# Fitting a helical minibinder to a RelE/ParE toxin

How should a binder cover a surface where aromatic rings and leucines lie among lysines and carboxylates? Burying the nonpolar groups pays, but stripping water from a charge is costly unless a new partner is supplied. A site on a bacterial RelE/ParE family toxin, from a type II toxin-antitoxin system, posed this problem for a 93-residue minibinder.

Target sequence: MKKLCTKWFKKWAEKALIKRSHLIEAIDNIEKGLSVADLGNNLFKIRVKRSGQGKRSGFRTIVAYRKEDRAIFLYGFGKNEKSNIEKAELHYLKKLGNDLLAIDVQQLEGFLEKQILFDLEVLK

Starting binder: MKKILSKSKSENDFIFILAIALAKYFKSKRKSGMSDEEIFKKINEVAKDAYEFAKKNGGGKISPSSFFRKLGLILILADPDIFDFFMKYLRKQ

Structure prediction before any mutation:
């Protein structure tokens, strides 16, 4: 299974100092049904742990997921920034996720080569 | 346009090269102070012309909806500021 993110998400997660291991753990939680909200259309809102001390809340992320195929992080926000995702934003993200789940393996590899999608399990 | 077409091997390759060029155009014009809305007005004009050029030179089998959907997808993926623009634009509706 491919564990991926968009360029926007990569930059957002880097600014938020989110560890790659926490993103991978969050994908595993989808299969376990832990801390996951099913948004429909293969889209899931999942919690990603915040590194550091204190009582700061974790991050909310939006993931397009299809079992045994691919998981793609599309969007993220902190609980303090936004209480929930807007309906129009969710509609847009569902379309984006649907498109990304629908591309074939050859196109997917091309997107990785061109650095418009990123593999979370590739060491940097 | 001819340069992009001469570099491309397929419709998908043409669309990808075009999207990257348009994303670079977006970044450049934003840096010069042009508003995102005005930049996208021009991007849409260029995208329309590119579709007609590709249709004329590619045998006429290219669906407009397929072309623009793929172009939009790659634009959003290629430039985080383009993604942000669309997310913010949708919130105002």
């Amino acid at each position: 299974m491919k564990k991926l993110c968009t360029k926007w998400f990569k930059k957002w997660a880097e600014k938020a100092l989110i560890k790659r291991s926490h993103l991978i753990e969050a994908i595993d939680n989808i299969e376990k049904g832990l801390s996951v909200a099913d948004l429909g259309n293969n889209l899931f809102k999942i919690r990603v742990k915040r590194s550091g001390q204190g009582k700061r809340s974790g991050f909310r992320t939006i993931v397009a997921y299809r079992k045994e195929d691919r998981a793609i992080f599309l969007y993220g926000f902190g609980k303090n920034e936004k209480s929930n995702i807007e309906k129009a934003e969710l509609h847009y993200l569902k379309k984006l996720g649907n498109d990304l789940l629908a591309i074939d393996v050859q196109q997917l590899e091309g997107f990785l080569e061109k650095q418009i999608l990123f593999d979370l399990e590739v060491l940097k | 346009m001819k340069k992009i077409l001469s570099k491309s091997k397929s419709e998908n390759d043409f669309i990808f090269i075009l999207a990257i060029a348009l994303a670079k155009y977006f970044k450049s014009k934003r840096k010069s102070g042009m508003s995102d809305e005005e930049i996208f007005k021009k991007i849409n004009e260029v995208a329309k012309d590119a579709y007609e050029f590709a249709k004329k030179n590619g045998g006429g089998k290219i669906s407009p909806s397929s072309f623009f959907r793929k172009l939009g997808l790659i634009l959003i993926l290629a430039d985080p500021d383009i993604f942000d623009f669309f997310m913010k634009y949708l919130r105002k509706q």

All structures here were computed, so read every effect on binding as a prediction rather than a measurement. Each mutant was made from and compared with the template, the best design so far. Target residues are marked as the target's or the toxin's; all others are the binder's.

## Helix 3 and its neighbors

The first mutant combined S6R, A78I and L90A. S6 in helix 1 had no lasting target contact, A78 in helix 3 made a backbone hydrogen bond to target K7, and L90 in helix 4 rested on target Y92. Its predicted affinity, set against the starting design, came out ahead, and it became the template. I78 kept the bond and reached target I116, while A90 only grazed the toxin. The added nonpolar contact may have helped, though no change was tested alone.

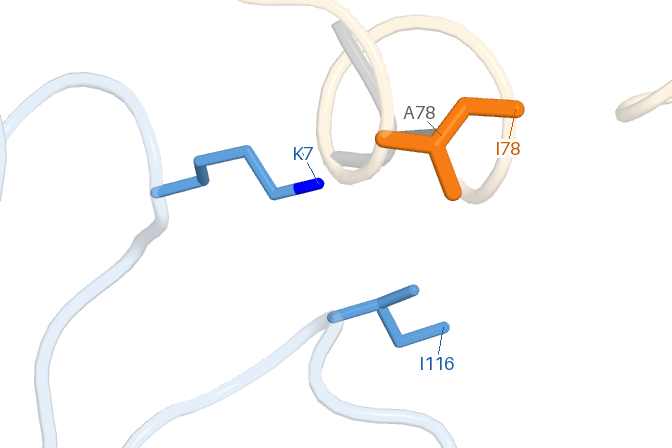
A78I beside target K7 and I116, with the old side chain gray, the new one orange and target residues blue. Each close-up shows one of several predicted models, with close polar atoms joined by dashes; the discussion ignores those that don't recur across predictions.

Next came I76V, L77Y and P80Q. I76 touched target L96, L77 nestled among the toxin's T6, L100 and F111, and P80 in helix 4 met its K7, W8 and K11. Per the model, these changes probably lowered affinity greatly. No reliable bound arrangement emerged, so crowding by tyrosine and loss of proline's rigidity were only guesses at a cause.

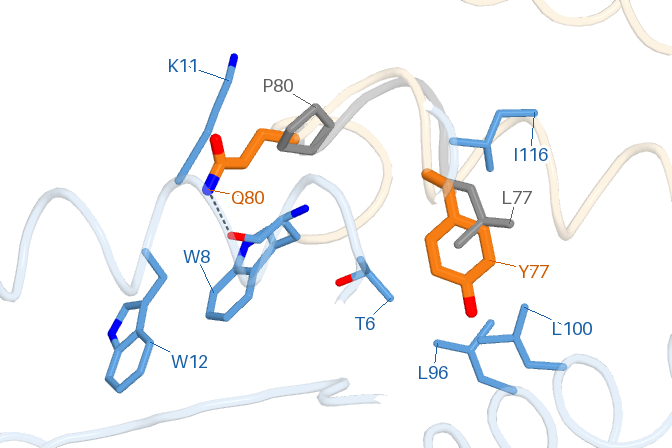
L77Y and P80Q with target T6, W8, K11, L100 and I116.

I74E and I78L altered one isoleucine that brushed target F111 and another that met target K7 and I116. Relative to the template, they seemed to leave modeled complex formation unaffected and were not kept. L78 preserved the contacts, and E74 lay against target F111, presumably through its methylene groups.

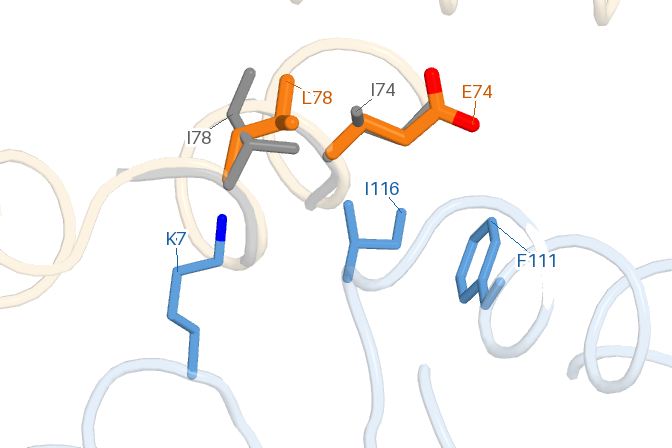
I78L and I74E with target K7, F111 and I116.

F16H, R69M and I74V followed. F16 in helix 1 lay on target K114 and I116, R69 in helix 3 formed a salt bridge with target D99, and I74 skimmed target F111. Predicted affinity fell behind the template's. All three new residues touched those partners, but methionine could not pair charges, and histidine offered less nonpolar surface. Either could have explained the loss.

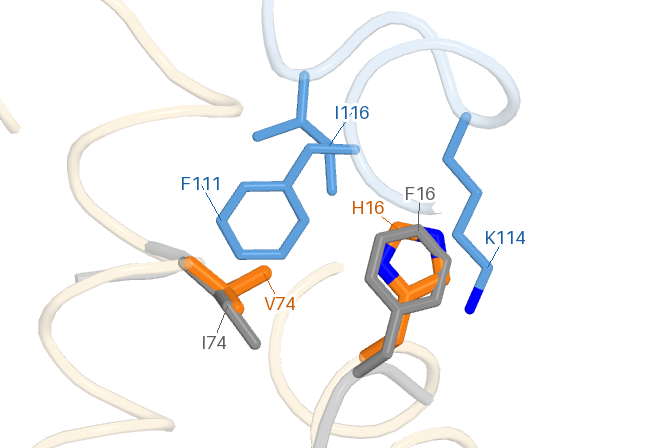
F16H and I74V with target F111, K114 and I116.

F16Y and R69H revisited two of those contacts, joined by M87F in helix 4, where methionine lay among the toxin's Y75, E89, Y92 and L93. The model suggested no change in affinity, and the template stayed. Y16 and F87 kept their predecessors' partners, while H69 hydrogen-bonded to target D99, perhaps standing in for the salt bridge.

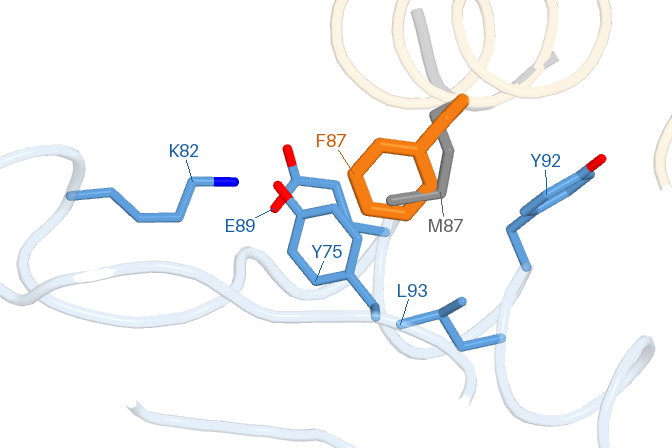
M87F among target Y75, K82, E89, Y92 and L93.

S28K and G58S changed residues in helices 1 and 2 with no steady target partner, while I76V shortened a side chain touching target L96. Together they seemed to favor complex formation in the model, and all were carried forward. V76 still touched target L96, and F83 now did too. Valine may have allowed closer seating, or replacing glycine may have steadied helix 2; the contacts did not settle it.

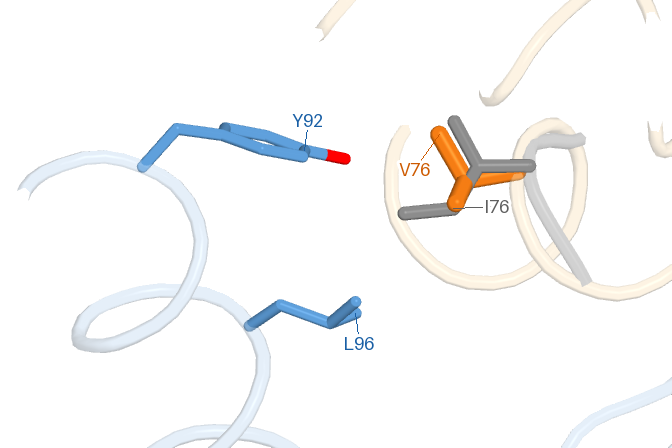
I76V with target Y92 and L96.

## Around the toxin's Y92

L73V, M87Q and R91A came together. L73 in helix 3 touched target D99, L100 and F111, M87 lay against target Y92 and its neighbors, and R91 in helix 4 formed a salt bridge with target E89. Computed affinity came out behind the template's. V73 lost target L100 and F111, Q87 lost target Y92 and L93, and A91 lost the bridge. Both thinner packing and the missing charge pair plausibly contributed.

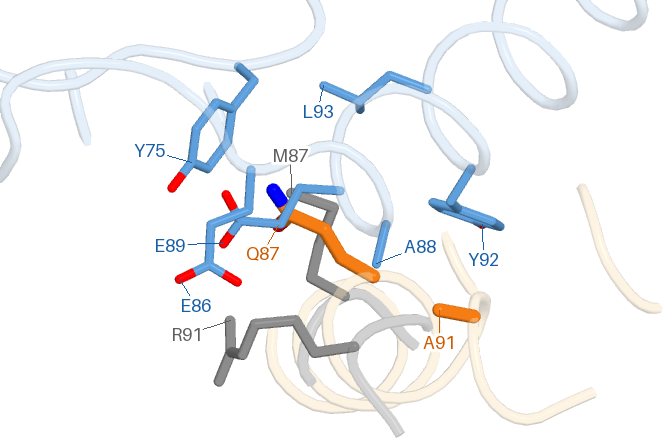
M87Q and R91A with target Y75, E89, Y92 and L93.

Another mutant carried F16Y, D36E and F86E. F16 covered target K114 and I116, D36 in helix 2 had no regular contact, and F86 in helix 4 leaned on target Y92. Per the model, affinity probably did not shift, so the changes were dropped. The partners stayed the same, suggesting that position 86 did not need a ring.

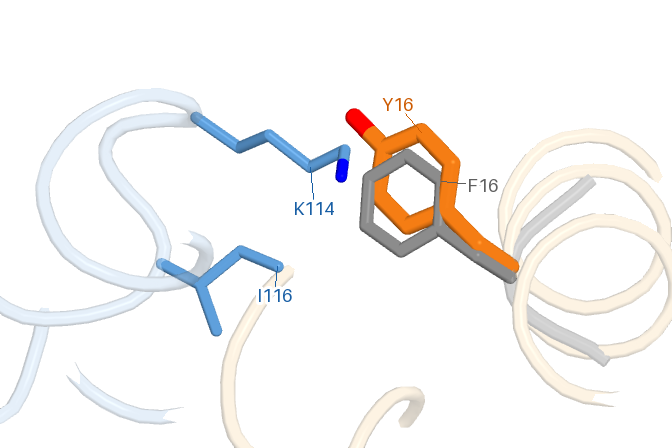
F16Y with target K114 and I116.

L73Y, V76S and F86N put polar groups where L73 met target D99, L100 and F111, V76 met target L96, and F86 met target Y92. Predicted complex formation seemed unaffected, and the template stood. Y73 and N86 retained their partners, while S76 traded its packing for a hydrogen bond to target Y92, possibly an even exchange.

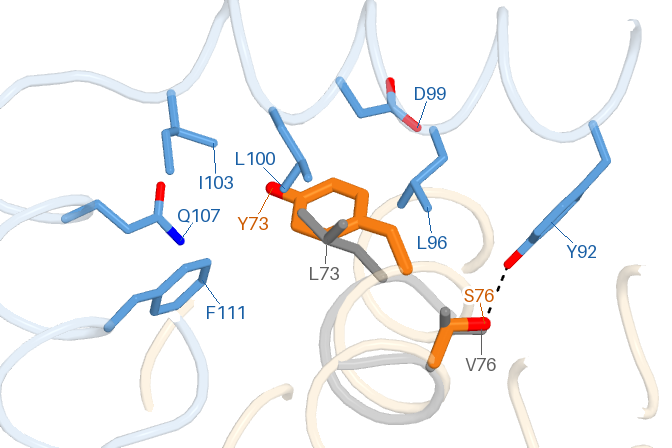
L73Y and V76S with target Y92, L96, D99, L100 and F111.

## Helix 4 and the toxin's W8

P80D and F86W replaced the proline against target K7, W8 and K11 and the ring against target Y92. Predicted affinity came out below the template's. W86 kept its partner, and D80 gained a salt bridge to target K11 but lost target K7. An exposed charge pair may have been poor compensation for proline's snug fit.

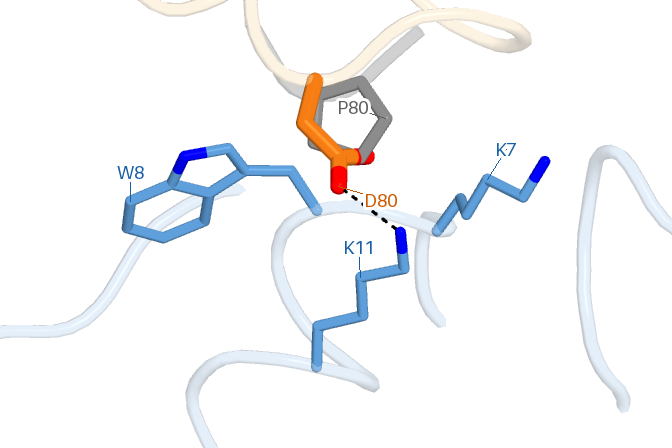
P80D with target K7, W8 and K11.

F16L, P80R and F83S changed the ring on target K114 and I116, the same proline, and a helix 4 ring surrounded by the toxin's W8, Y75, Y92, L93 and L96. The model indicated a steep drop in affinity. It could not place the binder with confidence, but serine would presumably have left a hydrophobic cavity, and arginine would have faced target lysines.

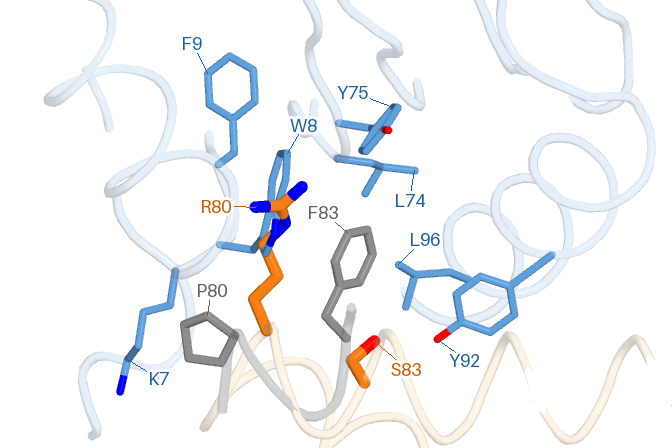
P80R and F83S, laid onto the template's pose, with target K7, W8, Y75, Y92 and L96.

F83W enlarged that enclosed ring, and R91A removed the arginine paired with target E89. Relative to the template, they seemed to strongly disfavor modeled complex formation. W83 held only target W8 and L93, and V76 lost target L96. R91A had appeared in a milder loss earlier, which suggested, without proving, that tryptophan was too bulky.

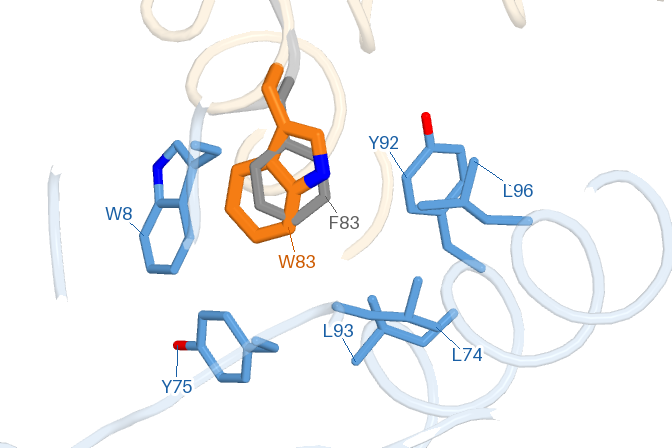
F83W among target W8, L74, Y75, Y92, L93 and L96.

R69M, F83Y and F86Y replaced the partner of target D99 and added hydroxyls to both rings touching target Y92. Predicted affinity came out far behind. Y86 kept its contact, but M69 lacked the salt bridge. Y83 hydrogen-bonded to the backbone of target L74 while losing target Y75, Y92 and L93, so accommodating the hydroxyl may have pulled the ring out of place.

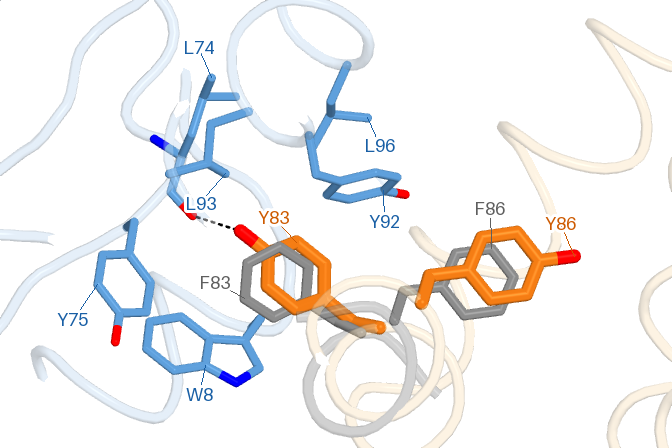
F83Y and F86Y with target W8, L74, Y75, Y92, L93 and L96.

## From the toxin's L96 to its I116

F16K put a positive charge where the ring had met target K114 and I116, and V76L enlarged the residue on target L96. Per the model, the pair probably lowered affinity sharply. K16 left both partners, barely reaching target G110 and F111, while L76 touched target Y92 and L96. Lost packing and repulsion between lysines were plausible causes, though crowding by leucine could not be excluded.

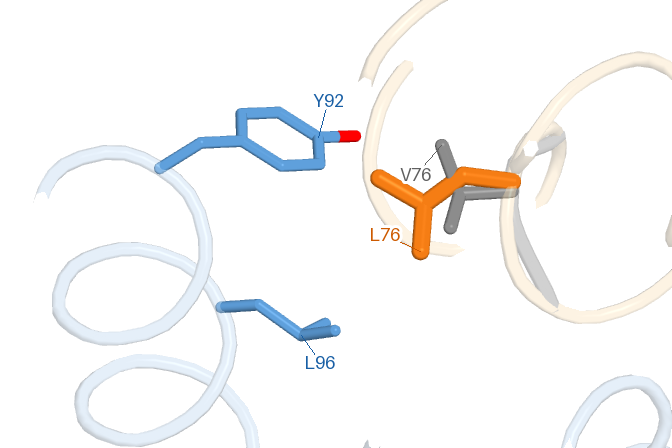
V76L with target Y92 and L96.

L73H and P80Y placed aromatic rings where leucine had met target D99, L100 and F111 and proline had met target K7, W8 and K11. They seemed to disfavor complex formation in the model. H73 touched target L96 and hydrogen-bonded to target D99 but lost target L100 and F111. Y80 lost target K7, and L77 and I78 also shed contacts, hinting that the rings disturbed the seating of helix 3.

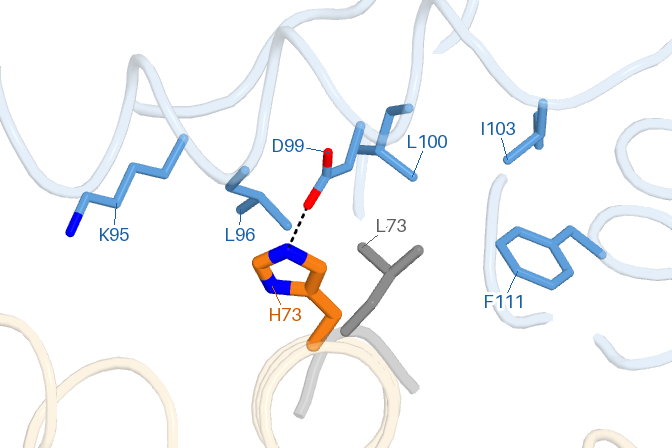
L73H with target L96, D99, L100 and F111.

L73T replaced the same leucine, alongside K9A at a helix 1 position without stable target contact. Predicted affinity came out ahead, and this mutant became the template. T73 gave up target L100 and F111, touched target L96 and hydrogen-bonded to target D99. Histidine had made that bond too, so threonine's compactness may have mattered, although its effect could not be separated from that of the helix-favoring alanine.

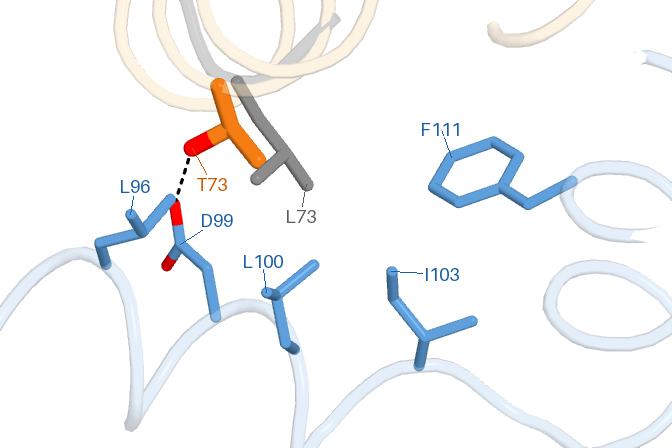
L73T with target L96, D99, L100 and F111.

D13E and Y89Q changed residues in helices 1 and 4 with no persistent target contact, while F16Y modified the ring on target K114 and I116. Per the model, they probably did not alter affinity, and none was kept. Y16 held only target K114, yet tyrosine again appeared tolerable there.

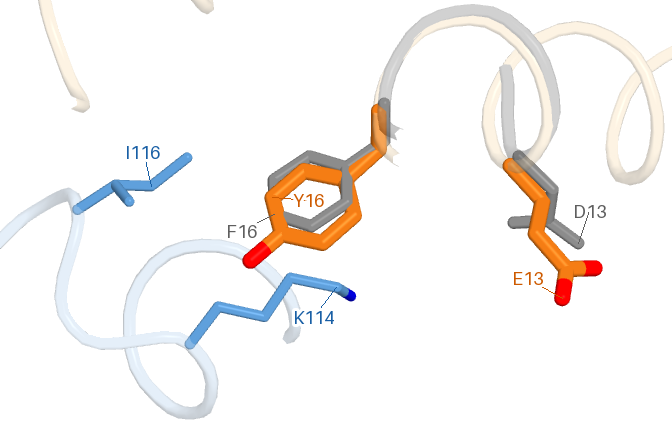
F16Y and D13E with target K114 and I116.

## The interface as a whole

The best design carried S6R, K9A, S28K, G58S, L73T, I76V, A78I and L90A, and was predicted to bind far better than the start, with a confidently modeled interface.

Final binder: MKKILRKSASENDFIFILAIALAKYFKKKRKSGMSDEEIFKKINEVAKDAYEFAKKNSGGKISPSSFFRKLGTILVLIDPDIFDFFMKYARKQ

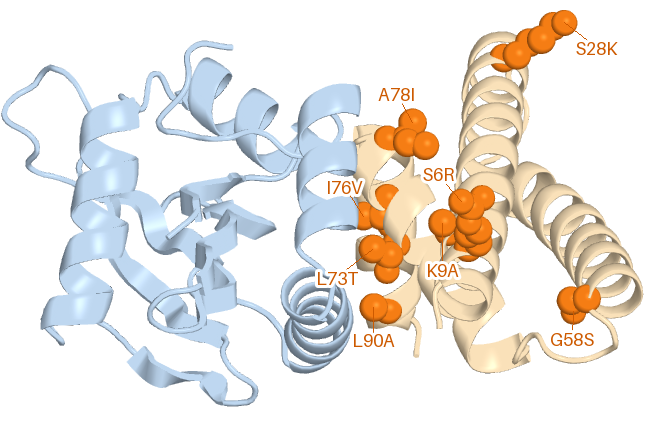
The final complex, with the target pale blue, the binder pale orange and side chains that differ from the start as orange spheres.

The predictions favored a closely fitted nonpolar center: phenylalanine at 83 among the toxin's W8, Y75, Y92, L93 and L96, proline at 80, leucine at 77, and methionine or phenylalanine at 87. Around it, they favored phenylalanine or tyrosine at 16, a small residue at 76, and polar partners for the target's acids, with R69 and T73 facing target D99 and R91 facing target E89. Positions 74 and 86 appeared permissive.

Because changes came in groups, the warnings remained inferences. The predictions argued against resizing F83 or adding a hydroxyl to it, replacing P80, placing lysine at 16, and swapping either acid-facing arginine for a nonpolar residue. A new hydrogen bond or salt bridge did not rescue mutants that gave up packing at 80 or 83.